Engineer: The target is a rubredoxin-like domain-containing protein from Clostridia. The site mixes aromatic rings, polar loops and charged side chains, so a binder has to cover greasy surface without stranding polar groups away from water. Ours is a 76-residue minibinder.

The target sequence is: MSTKKWRCTVCNYIHEGETPPDKCPICGVGPEKFVLITEETVDDAKKRDLQKVCFGISYGLFVICSKDGAKFNGQAANSLFQITSDPIQVVVGINKNNLTHEYIKKSGVFTGSILSQENHDLVKHFGFQSGKEVDKMKDVKYKLGEKTGVPYIRKTLSYLECEVDWEKTVDVGTHTLYVAKVIGAESLEKGEPMTYAYYRATR

The starting binder is: GNQEAIDEALELLADGQFEELLEFIEEAEELTDEQKDELEHFVDNFIFMGGRDIPDIAETDEYSDLRNMLEDFFNQ

A model of the two together, with the target as the first chain:
């Protein structure tokens, strides 16, 4: 068994031993101020630093719906954005574990409802619940898109109806990055869009 | 103590009690406002990346990441 190394979090002194020292010989702090050094703890710290910078990315917030025949579901998502304007294409990242992922895979279509700054309840309703456990469409105001037959959520700014381009869609590990043509769209209400930053500041 | 707070937060994540988890973080007087913001951002990101449906959340990198953040922040 190799000897463990411990870093004083106050002064960065390195101690070698099976336990942290009773007292840091440099700055005098106790063992509770020491962390075990492993390749995993170094890699975790680097990942956390990267993730912290990534939190600066600006996002909208949306409800993504899809279908399996007459069964409907939706989820909150932040990863919808337009990628081209000729043709009009959007992308969205959907976790492979989500019920919406299964429905998009089966139907090849989805909607994106563009939320307003008045739609905090929709973010929580579609984001904090699993469609595997509850029918998220129950008691929600929606209509079916004319092009896709997929629900879009009412009392939102607008919606997009999207048809997946399977040739361009990419498996990115935990998620599928869907590439889709916008085949229908309608403005519903005027207002300011819900953003990730606005939601976090006001929730 | 501190370990009990860490364990409670992790149980709330694993049980999908996200609103309760966010309230727990916001009310933790042991944390600075900057630490609360960072933890809440992690939780929000987990939610919007579809984390609710991940089976066996306690076995995931996200659970380990939250544990490491909580340990760092409560034991500073």
């Amino acid at each position: 068994m190799s000897t463990k190394k411990w870093r004083c979090t106050v002064c960065n002194y390195i101690h070698e031993g099976e336990t942290p020292p009773d007292k840091c010989p440099i700055c005098g702090v106790g063992p509770e101020k020491f962390v075990l050094i492993t390749e995993e703890t170094v890699d975790d710290a680097k990942k956390r630093d990267l993730q912290k910078v990534c939190f600066g990315i600006s996002y909208g917030l949306f409800v993504i719906c899809s279908k399996d025949g007459a069964k409907f579901n939706g989820q909150a998502a932040n990863s919808l954005f337009q990628i081209t304007s000729d043709p009009i294409q959007v992308v969205v990242g959907i976790n492979k574990n989500n019920l919406t992922h299964e429905y998009i895979k089966k139907s090849g279509v989805f909607t994106g409802s563009i939320l307003s700054q008045e739609n905090h309840d929709l973010v929580k309703h579609f984001g904090f619940q699993s469609g595997k456990e509850v029918d998220k469409m129950k008691d929600v105001k929606y209509k079916l898109g004319e092009k896709t037959g997929v629900p879009y959520i009412r009392k939102t700014l607008s919606y997009l109806e999207c048809e997946v381009d399977w040739e361009k869609t990419v498996d990115v590990g935990t998620h599928t990055l869907y590439v889709a043509k916008v085949i229908g769209a309608e403005s519903l209400e005027k207002g300011e869009p819900m953003t990730y930053a606005y939601y976090r500041a006001t929730r | 103590g501190n370990q009990e707070a860490i364990d409670e937060a992790l149980e709330l994540l694993a049980d999908g009690q996200f609103e309760e988890l966010l309230e727990f973080i916001e009310e933790a007087e042991e944390l600075t406002d900057e630490q609360k913001d960072e933890l809440e951002h992690f939780v929000d990101n987990f939610i919007f990346m579809g984390g609710r449906d991940i089976p066996d959340i306690a076995e995931t990198d996200e659970y380990s990441d939250l544990r490491n953040m909580l340990e760092d922040f409560f034991n500073q």

Analyst: Every structure and change in binding here is computed, reflecting how a prediction model rates each variant's interface, and none is measured.

Engineer: The binder's Glu19, in helix 2, forms a salt bridge with target Lys124 and rests against Phe128. What is the net effect of Glu19→Asp?

Analyst: No net effect is predicted. Asp19 keeps both contacts, so the shorter acid apparently reaches far enough. The starting binder remains the working design.

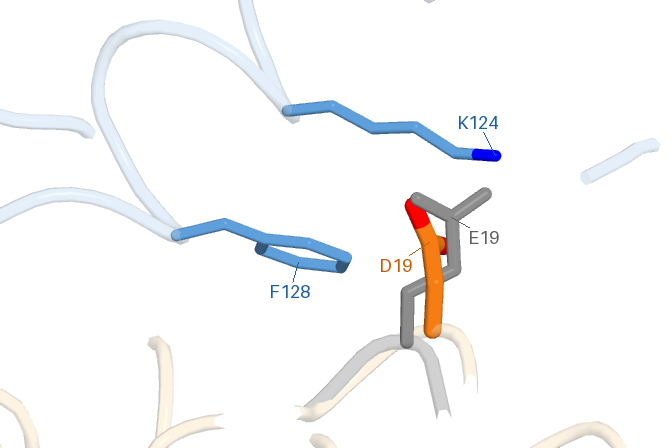
Glu19→Asp beside target Lys124 and Phe128, with the old side chain gray, the new one orange and target residues blue. Each close-up shows one of several predicted models, with close polar atoms joined by dashes; some don't hold up in repeat predictions, and the text doesn't count them.

Engineer: Asp44, in helix 3, lies against target Tyr196 and pairs with Arg200 and Arg203. Binder Asp65, in helix 4, pairs with target Lys47 but sits near the target's own Asp44. Is binding gained or reduced with Asp44→Glu + Asp65→Gln?

Analyst: Neither; predicted binding is unchanged. Glu44 keeps both arginine partners. Gln65 sheds a repulsion along with a salt bridge, which may cancel out.

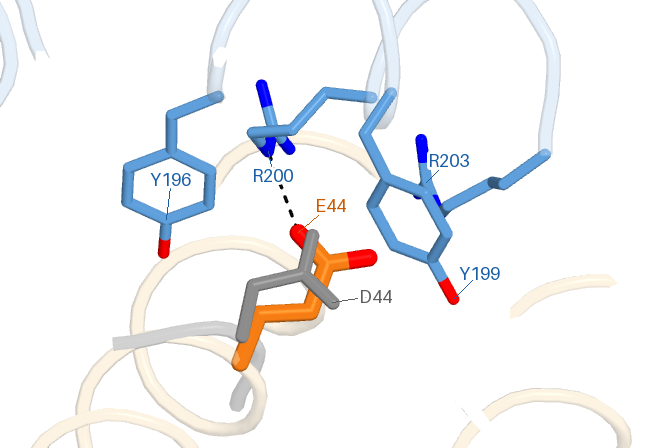
Asp44→Glu with target Tyr196, Tyr199, Arg200 and Arg203.

Engineer: Ile47, in helix 3, sits against target Gly127 and Phe128. Does Ile47→Glu improve on the working design?

Analyst: No, modelled binding declines sharply. Glutamate touches the same two residues, probably giving up water around its charge on a surface that offers no countercharge.

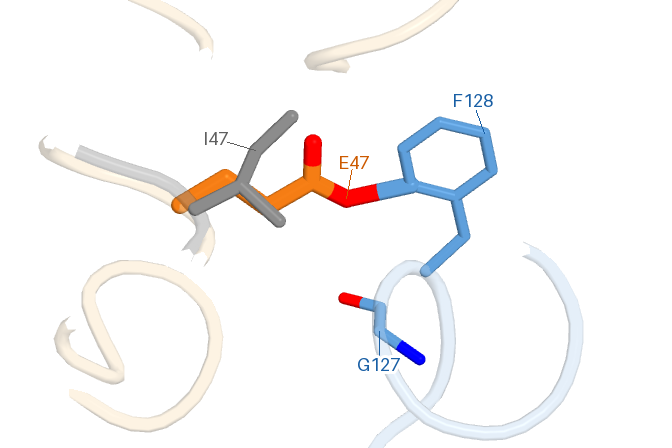
Ile47→Glu against target Gly127 and Phe128.

Engineer: The binder's loop residue Asp53 touches target Asn97 and hydrogen-bonds to Asn98 and Ser130. Is the Asp53→Glu variant a better binder?

Analyst: No, it's predicted to be poorer. Glu53 bonds to the target backbone at Leu99 and Gly131 and pairs with Lys136, but loses the original hydrogen bonds. The extra carbon seems to carry the acid past its best fit.

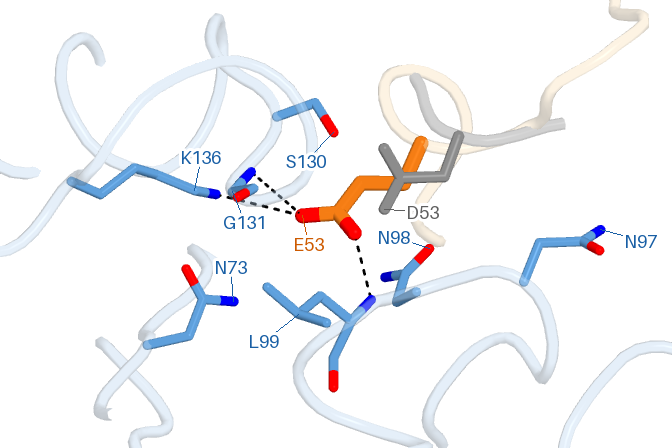
Asp53→Glu among target Asn97, Asn98, Leu99, Ser130, Gly131 and Lys136.

Engineer: Glu40, in helix 3, only grazes target Arg200 and Arg203. What does Glu40→Leu do on balance?

Analyst: It gives a net gain in predicted binding and joins the working design. Leu40 hardly touches those arginines either, so its own contacts don't explain the gain. Binder Asp44 and Asn45 gain hydrogen bonds to target Tyr196, so perhaps leucine, a good helix former, settles this stretch.

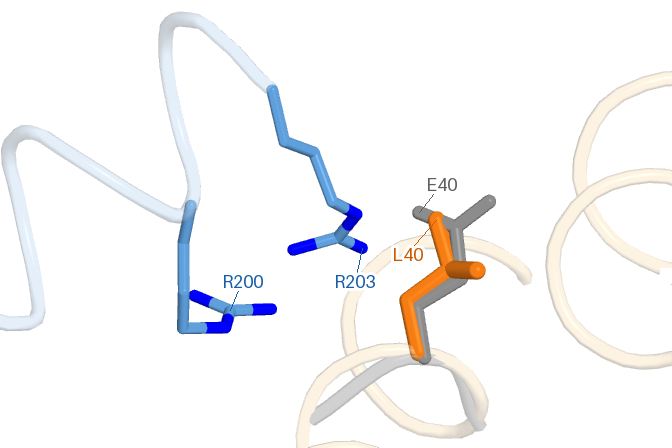
Glu40→Leu near target Arg200 and Arg203.

Engineer: Asn45, in that helix, now bonds to target Tyr196 through both backbone and side chain. Does Asn45→Leu gain or reduce binding?

Analyst: Neither, by the prediction. Leu45 nestles against target Phe55, Tyr59 and Tyr196, and that nonpolar contact may just repay the lost hydrogen bonds. The working design keeps Asn45.

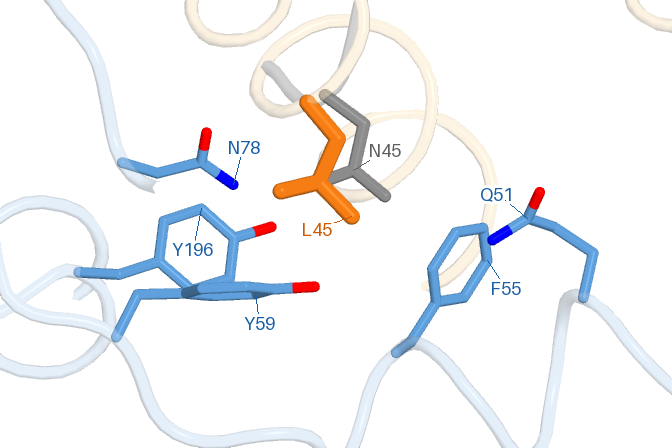
Asn45→Leu with target Phe55, Tyr59 and Tyr196.

Engineer: Ala9, in helix 1, has no lasting contact with the target, and Asn45 still bonds to target Tyr196. Does Ala9→Ile + Asn45→Leu improve binding?

Analyst: Yes, computed binding improves, and both replacements are carried forward. Leu45 meets the same three rings, while Ile9 stays off the target. Since Leu45 alone is neutral, Ile9 appears to make the difference in this pairing, possibly by firming up the binder's fold.

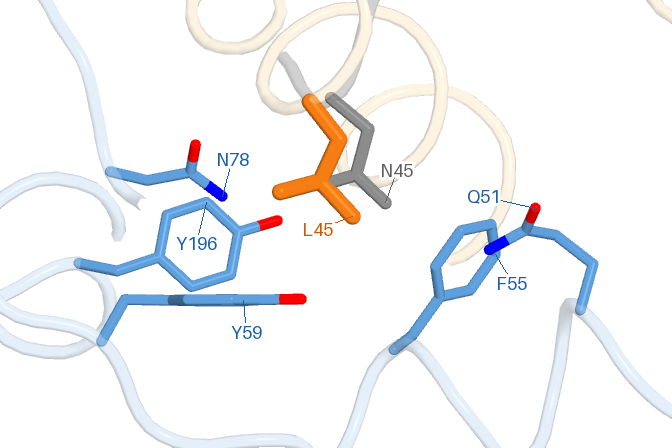
Asn45→Leu in the paired variant, near target Phe55, Tyr59 and Tyr196.

Engineer: His41, in helix 3, touches target Phe55 and Arg200 and bonds to Tyr196. The binder's loop residue Arg52 touches target Ser130 and pairs with Glu133. Is His41→Gln + Arg52→Ser better than the working design?

Analyst: No, they're predicted to be on par. Gln41 keeps Phe55 and bonds to Arg200, while Ser52 bonds to the backbone of target Gln129. These new bonds may offset the lost contacts.

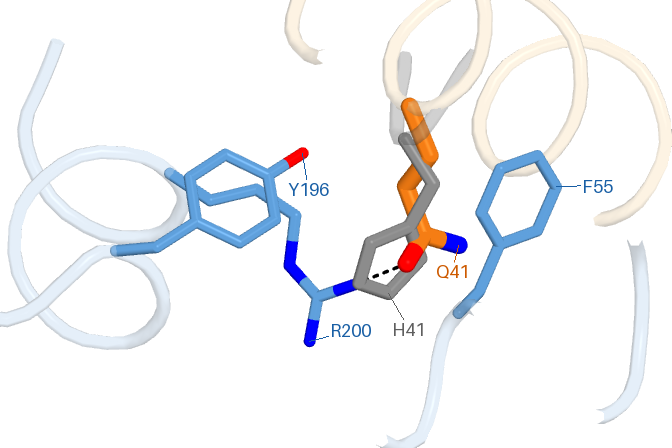
His41→Gln with target Phe55, Tyr196 and Arg200.

Engineer: Phe48, in helix 3, is surrounded by target Leu61, Ala76, Asn78, Val123, Tyr196 and Tyr199. Binder Asp65 pairs with target Lys47. What is the net effect of Phe48→Asn + Asp65→Glu?

Analyst: A large net loss in modelled binding. Glu65 keeps its salt bridge, but Asn48 scarcely reaches the pocket walls. Emptying a mostly hydrophobic pocket is the likelier cause, though neither replacement is isolated.

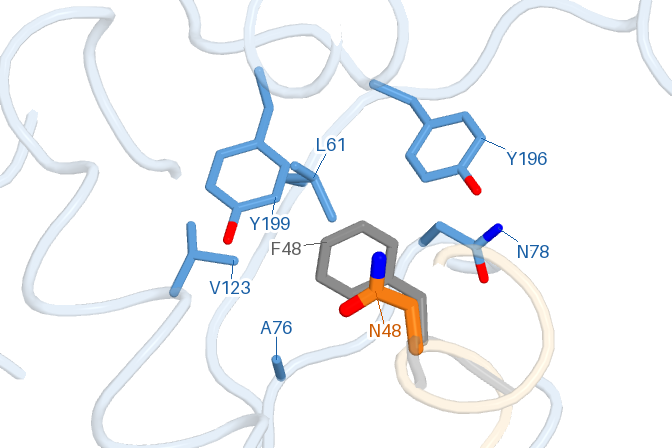
Phe48→Asn among target Leu61, Ala76, Asn78, Val123, Tyr196 and Tyr199.

Engineer: Leu45 touches target Phe55, Tyr59 and Tyr196, and binder Asp53 bonds to target Asn98 and Ser130. Is binding gained or reduced with Leu45→Met + Asp53→Ile?

Analyst: Greatly reduced, in the prediction. Met45 keeps all three rings, whereas Ile53 has no stable contact, and the salt bridge from binder Arg52 to target Glu133 disappears. That points toward position 53, although methionine may share the blame.

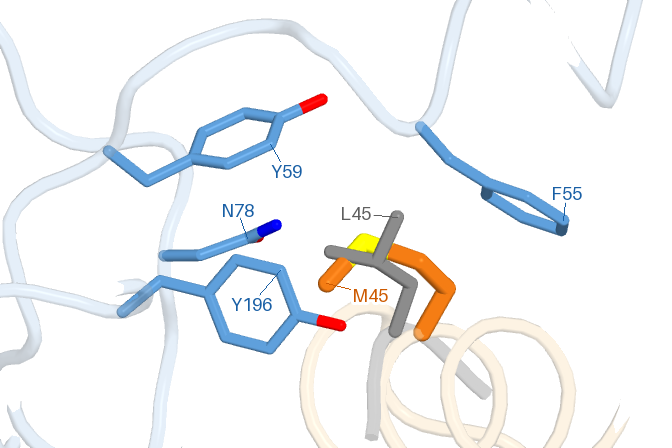
Leu45→Met beside target Phe55, Tyr59, Asn78 and Tyr196.

Engineer: With Leu45 lying on those three rings, does Leu45→Ala improve binding?

Analyst: No, binding is expected to decline. Ala45 makes only a backbone hydrogen bond to target Tyr196. A methyl group presumably supplies neither leucine's packing nor asparagine's side-chain bond.

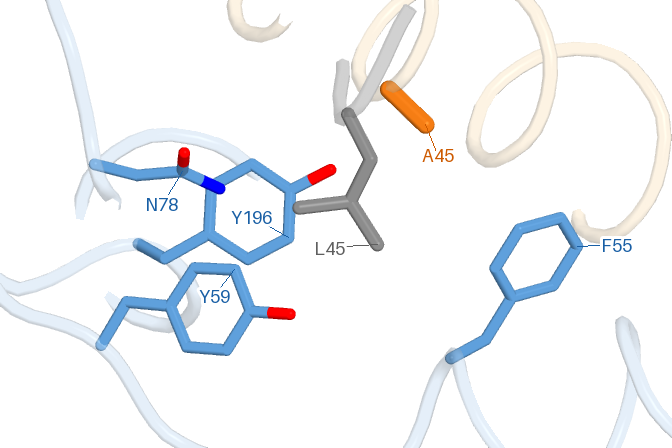
Leu45→Ala beside target Phe55, Tyr59, Asn78 and Tyr196.

Engineer: Glu30 sits in a binder loop with no persistent target contact. Does Glu30→Gln make a better binder?

Analyst: No, the two are level in predicted binding. Gln30 also stays clear of the target, so the charge there seems to matter little.

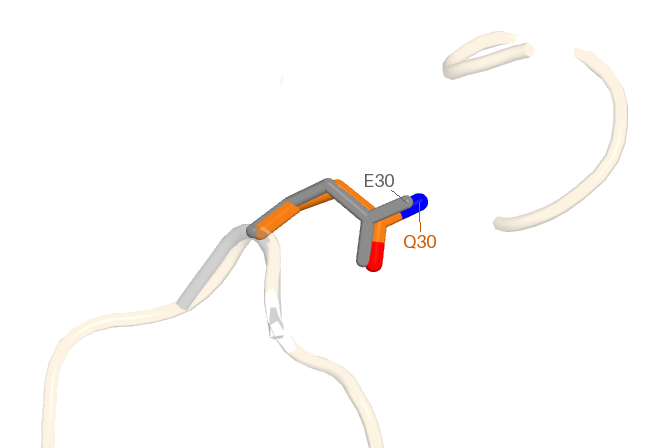
Glu30→Gln, with the old binder laid onto the new pose and no target residue close enough to draw.

Engineer: Glu34, in helix 3, pairs with target Lys52, and Phe48 fills its pocket. What is the overall effect of Glu34→Arg + Phe48→Tyr?

Analyst: A large predicted loss. Arg34 puts a positive charge beside Lys52. Tyr48 leaves target Leu61, Ala76 and Val123 for Gly127 and Phe128, and bonds to Tyr199 and Arg203. Charge repulsion, a hydroxyl unsuited to the pocket, or both could be responsible.

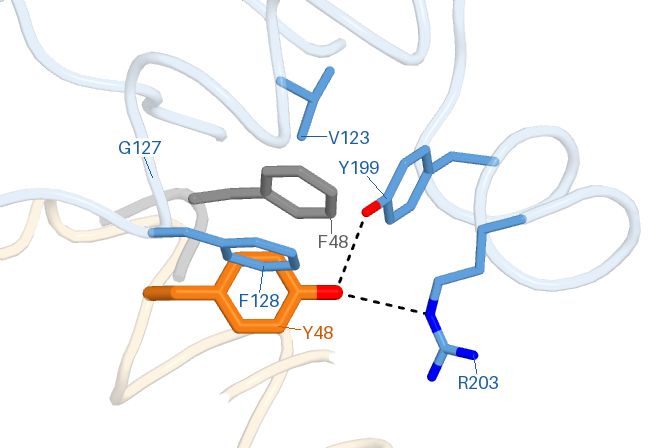
Phe48→Tyr, with the old binder laid onto the new pose, near target Val123, Gly127, Phe128, Tyr199 and Arg203.

Engineer: Ile47 still covers target Gly127 and Phe128. Does binding rise or fall with Ile47→Leu?

Analyst: Computed binding falls. Leu47 keeps Phe128 but loses Gly127, suggesting that isoleucine's branching near the backbone matters as well as its greasiness.

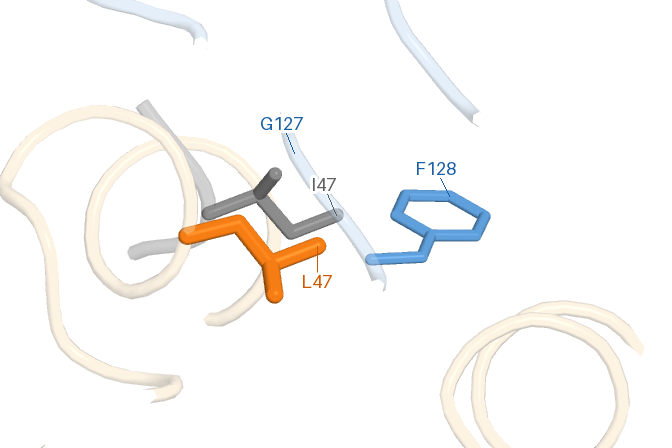
Ile47→Leu with target Gly127 and Phe128.

Engineer: Glu38, in helix 3, leans on target Lys52 and pairs with its charge. Binder Asp44 touches target Tyr196 and bridges Arg200 and Arg203. Does Glu38→Gln + Asp44→Glu improve binding?

Analyst: No, predicted binding drops steeply. Gln38 loses the salt bridge, and Glu44 bonds to Tyr196 but keeps only Arg203 of the two arginines. Glu44 is tolerated in the earlier pairing, which casts suspicion on Gln38, but there it holds both arginines, so either could contribute.

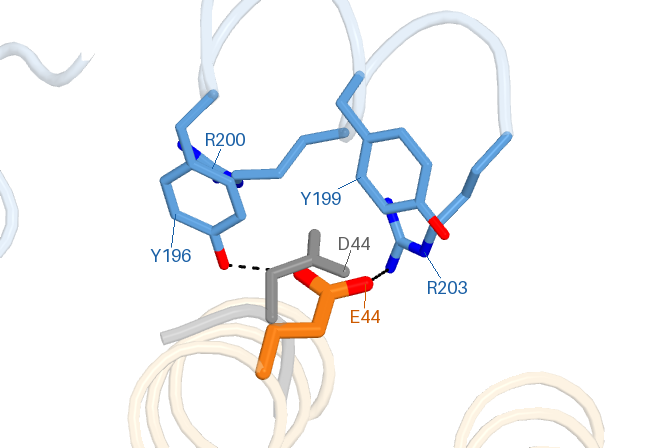
Asp44→Glu among target Tyr196, Tyr199, Arg200 and Arg203.

Engineer: Leu22, in helix 2, rests on target Arg203. Is the Leu22→Phe variant the better binder?

Analyst: No, they're modelled as about equal. Phe22 keeps Arg203 and also reaches target Phe128, but the added contact apparently brings no net benefit.

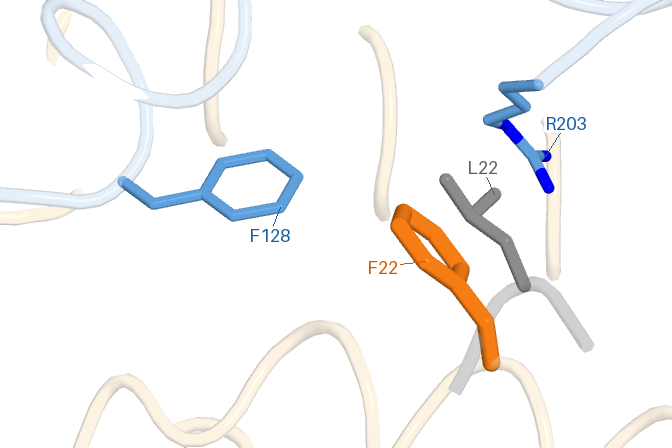
Leu22→Phe with target Phe128 and Arg203.

Engineer: Which design comes out best overall?

Analyst: The one carrying Ala9→Ile + Glu40→Leu + Asn45→Leu. It is predicted to bind far better than the starting binder, with a confidently modelled interface.

Its sequence is: GNQEAIDEILELLADGQFEELLEFIEEAEELTDEQKDELLHFVDLFIFMGGRDIPDIAETDEYSDLRNMLEDFFNQ

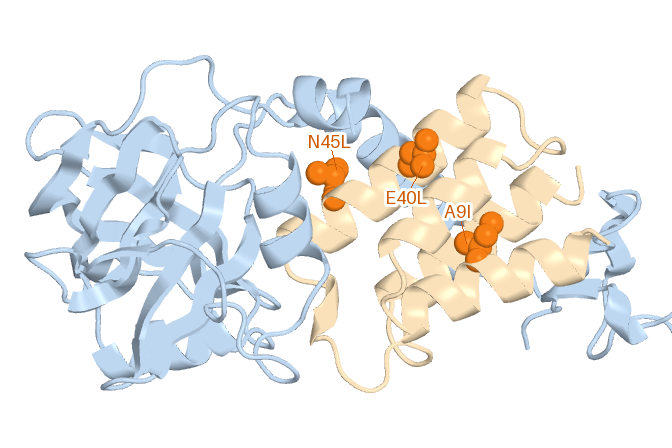
The whole final complex, with the target pale blue, the binder pale orange and side chains that differ from the start as orange spheres.

Engineer: So what does this target want from a binder?

Analyst: The predictions favor a closely fitted nonpolar face on helix 3: phenylalanine at 48 in the pocket lined by target Leu61, Ala76 and Val123, isoleucine at 47 over Gly127 and Phe128, and leucine at 45 against Phe55, Tyr59 and Tyr196, though asparagine matches it in the Ala9 background. Leu40 and, alongside Leu45, Ile9 seem to help indirectly.

Around that face they favor acids: the short Asp53 for target Asn98 and Ser130 and, less certainly, Glu34 and Glu38 for target Lys52 and an acid at 44 for Arg200 and Arg203. Binder positions 19, 22 and 30 tolerate the replacements tried.

They argue against glutamate or leucine at 47, alanine at 45 and a longer acid at 53. On the evidence of paired replacements only, they also discourage polar groups at 48, a nonpolar residue at 53, and removing or reversing the negative charges facing target Lys52.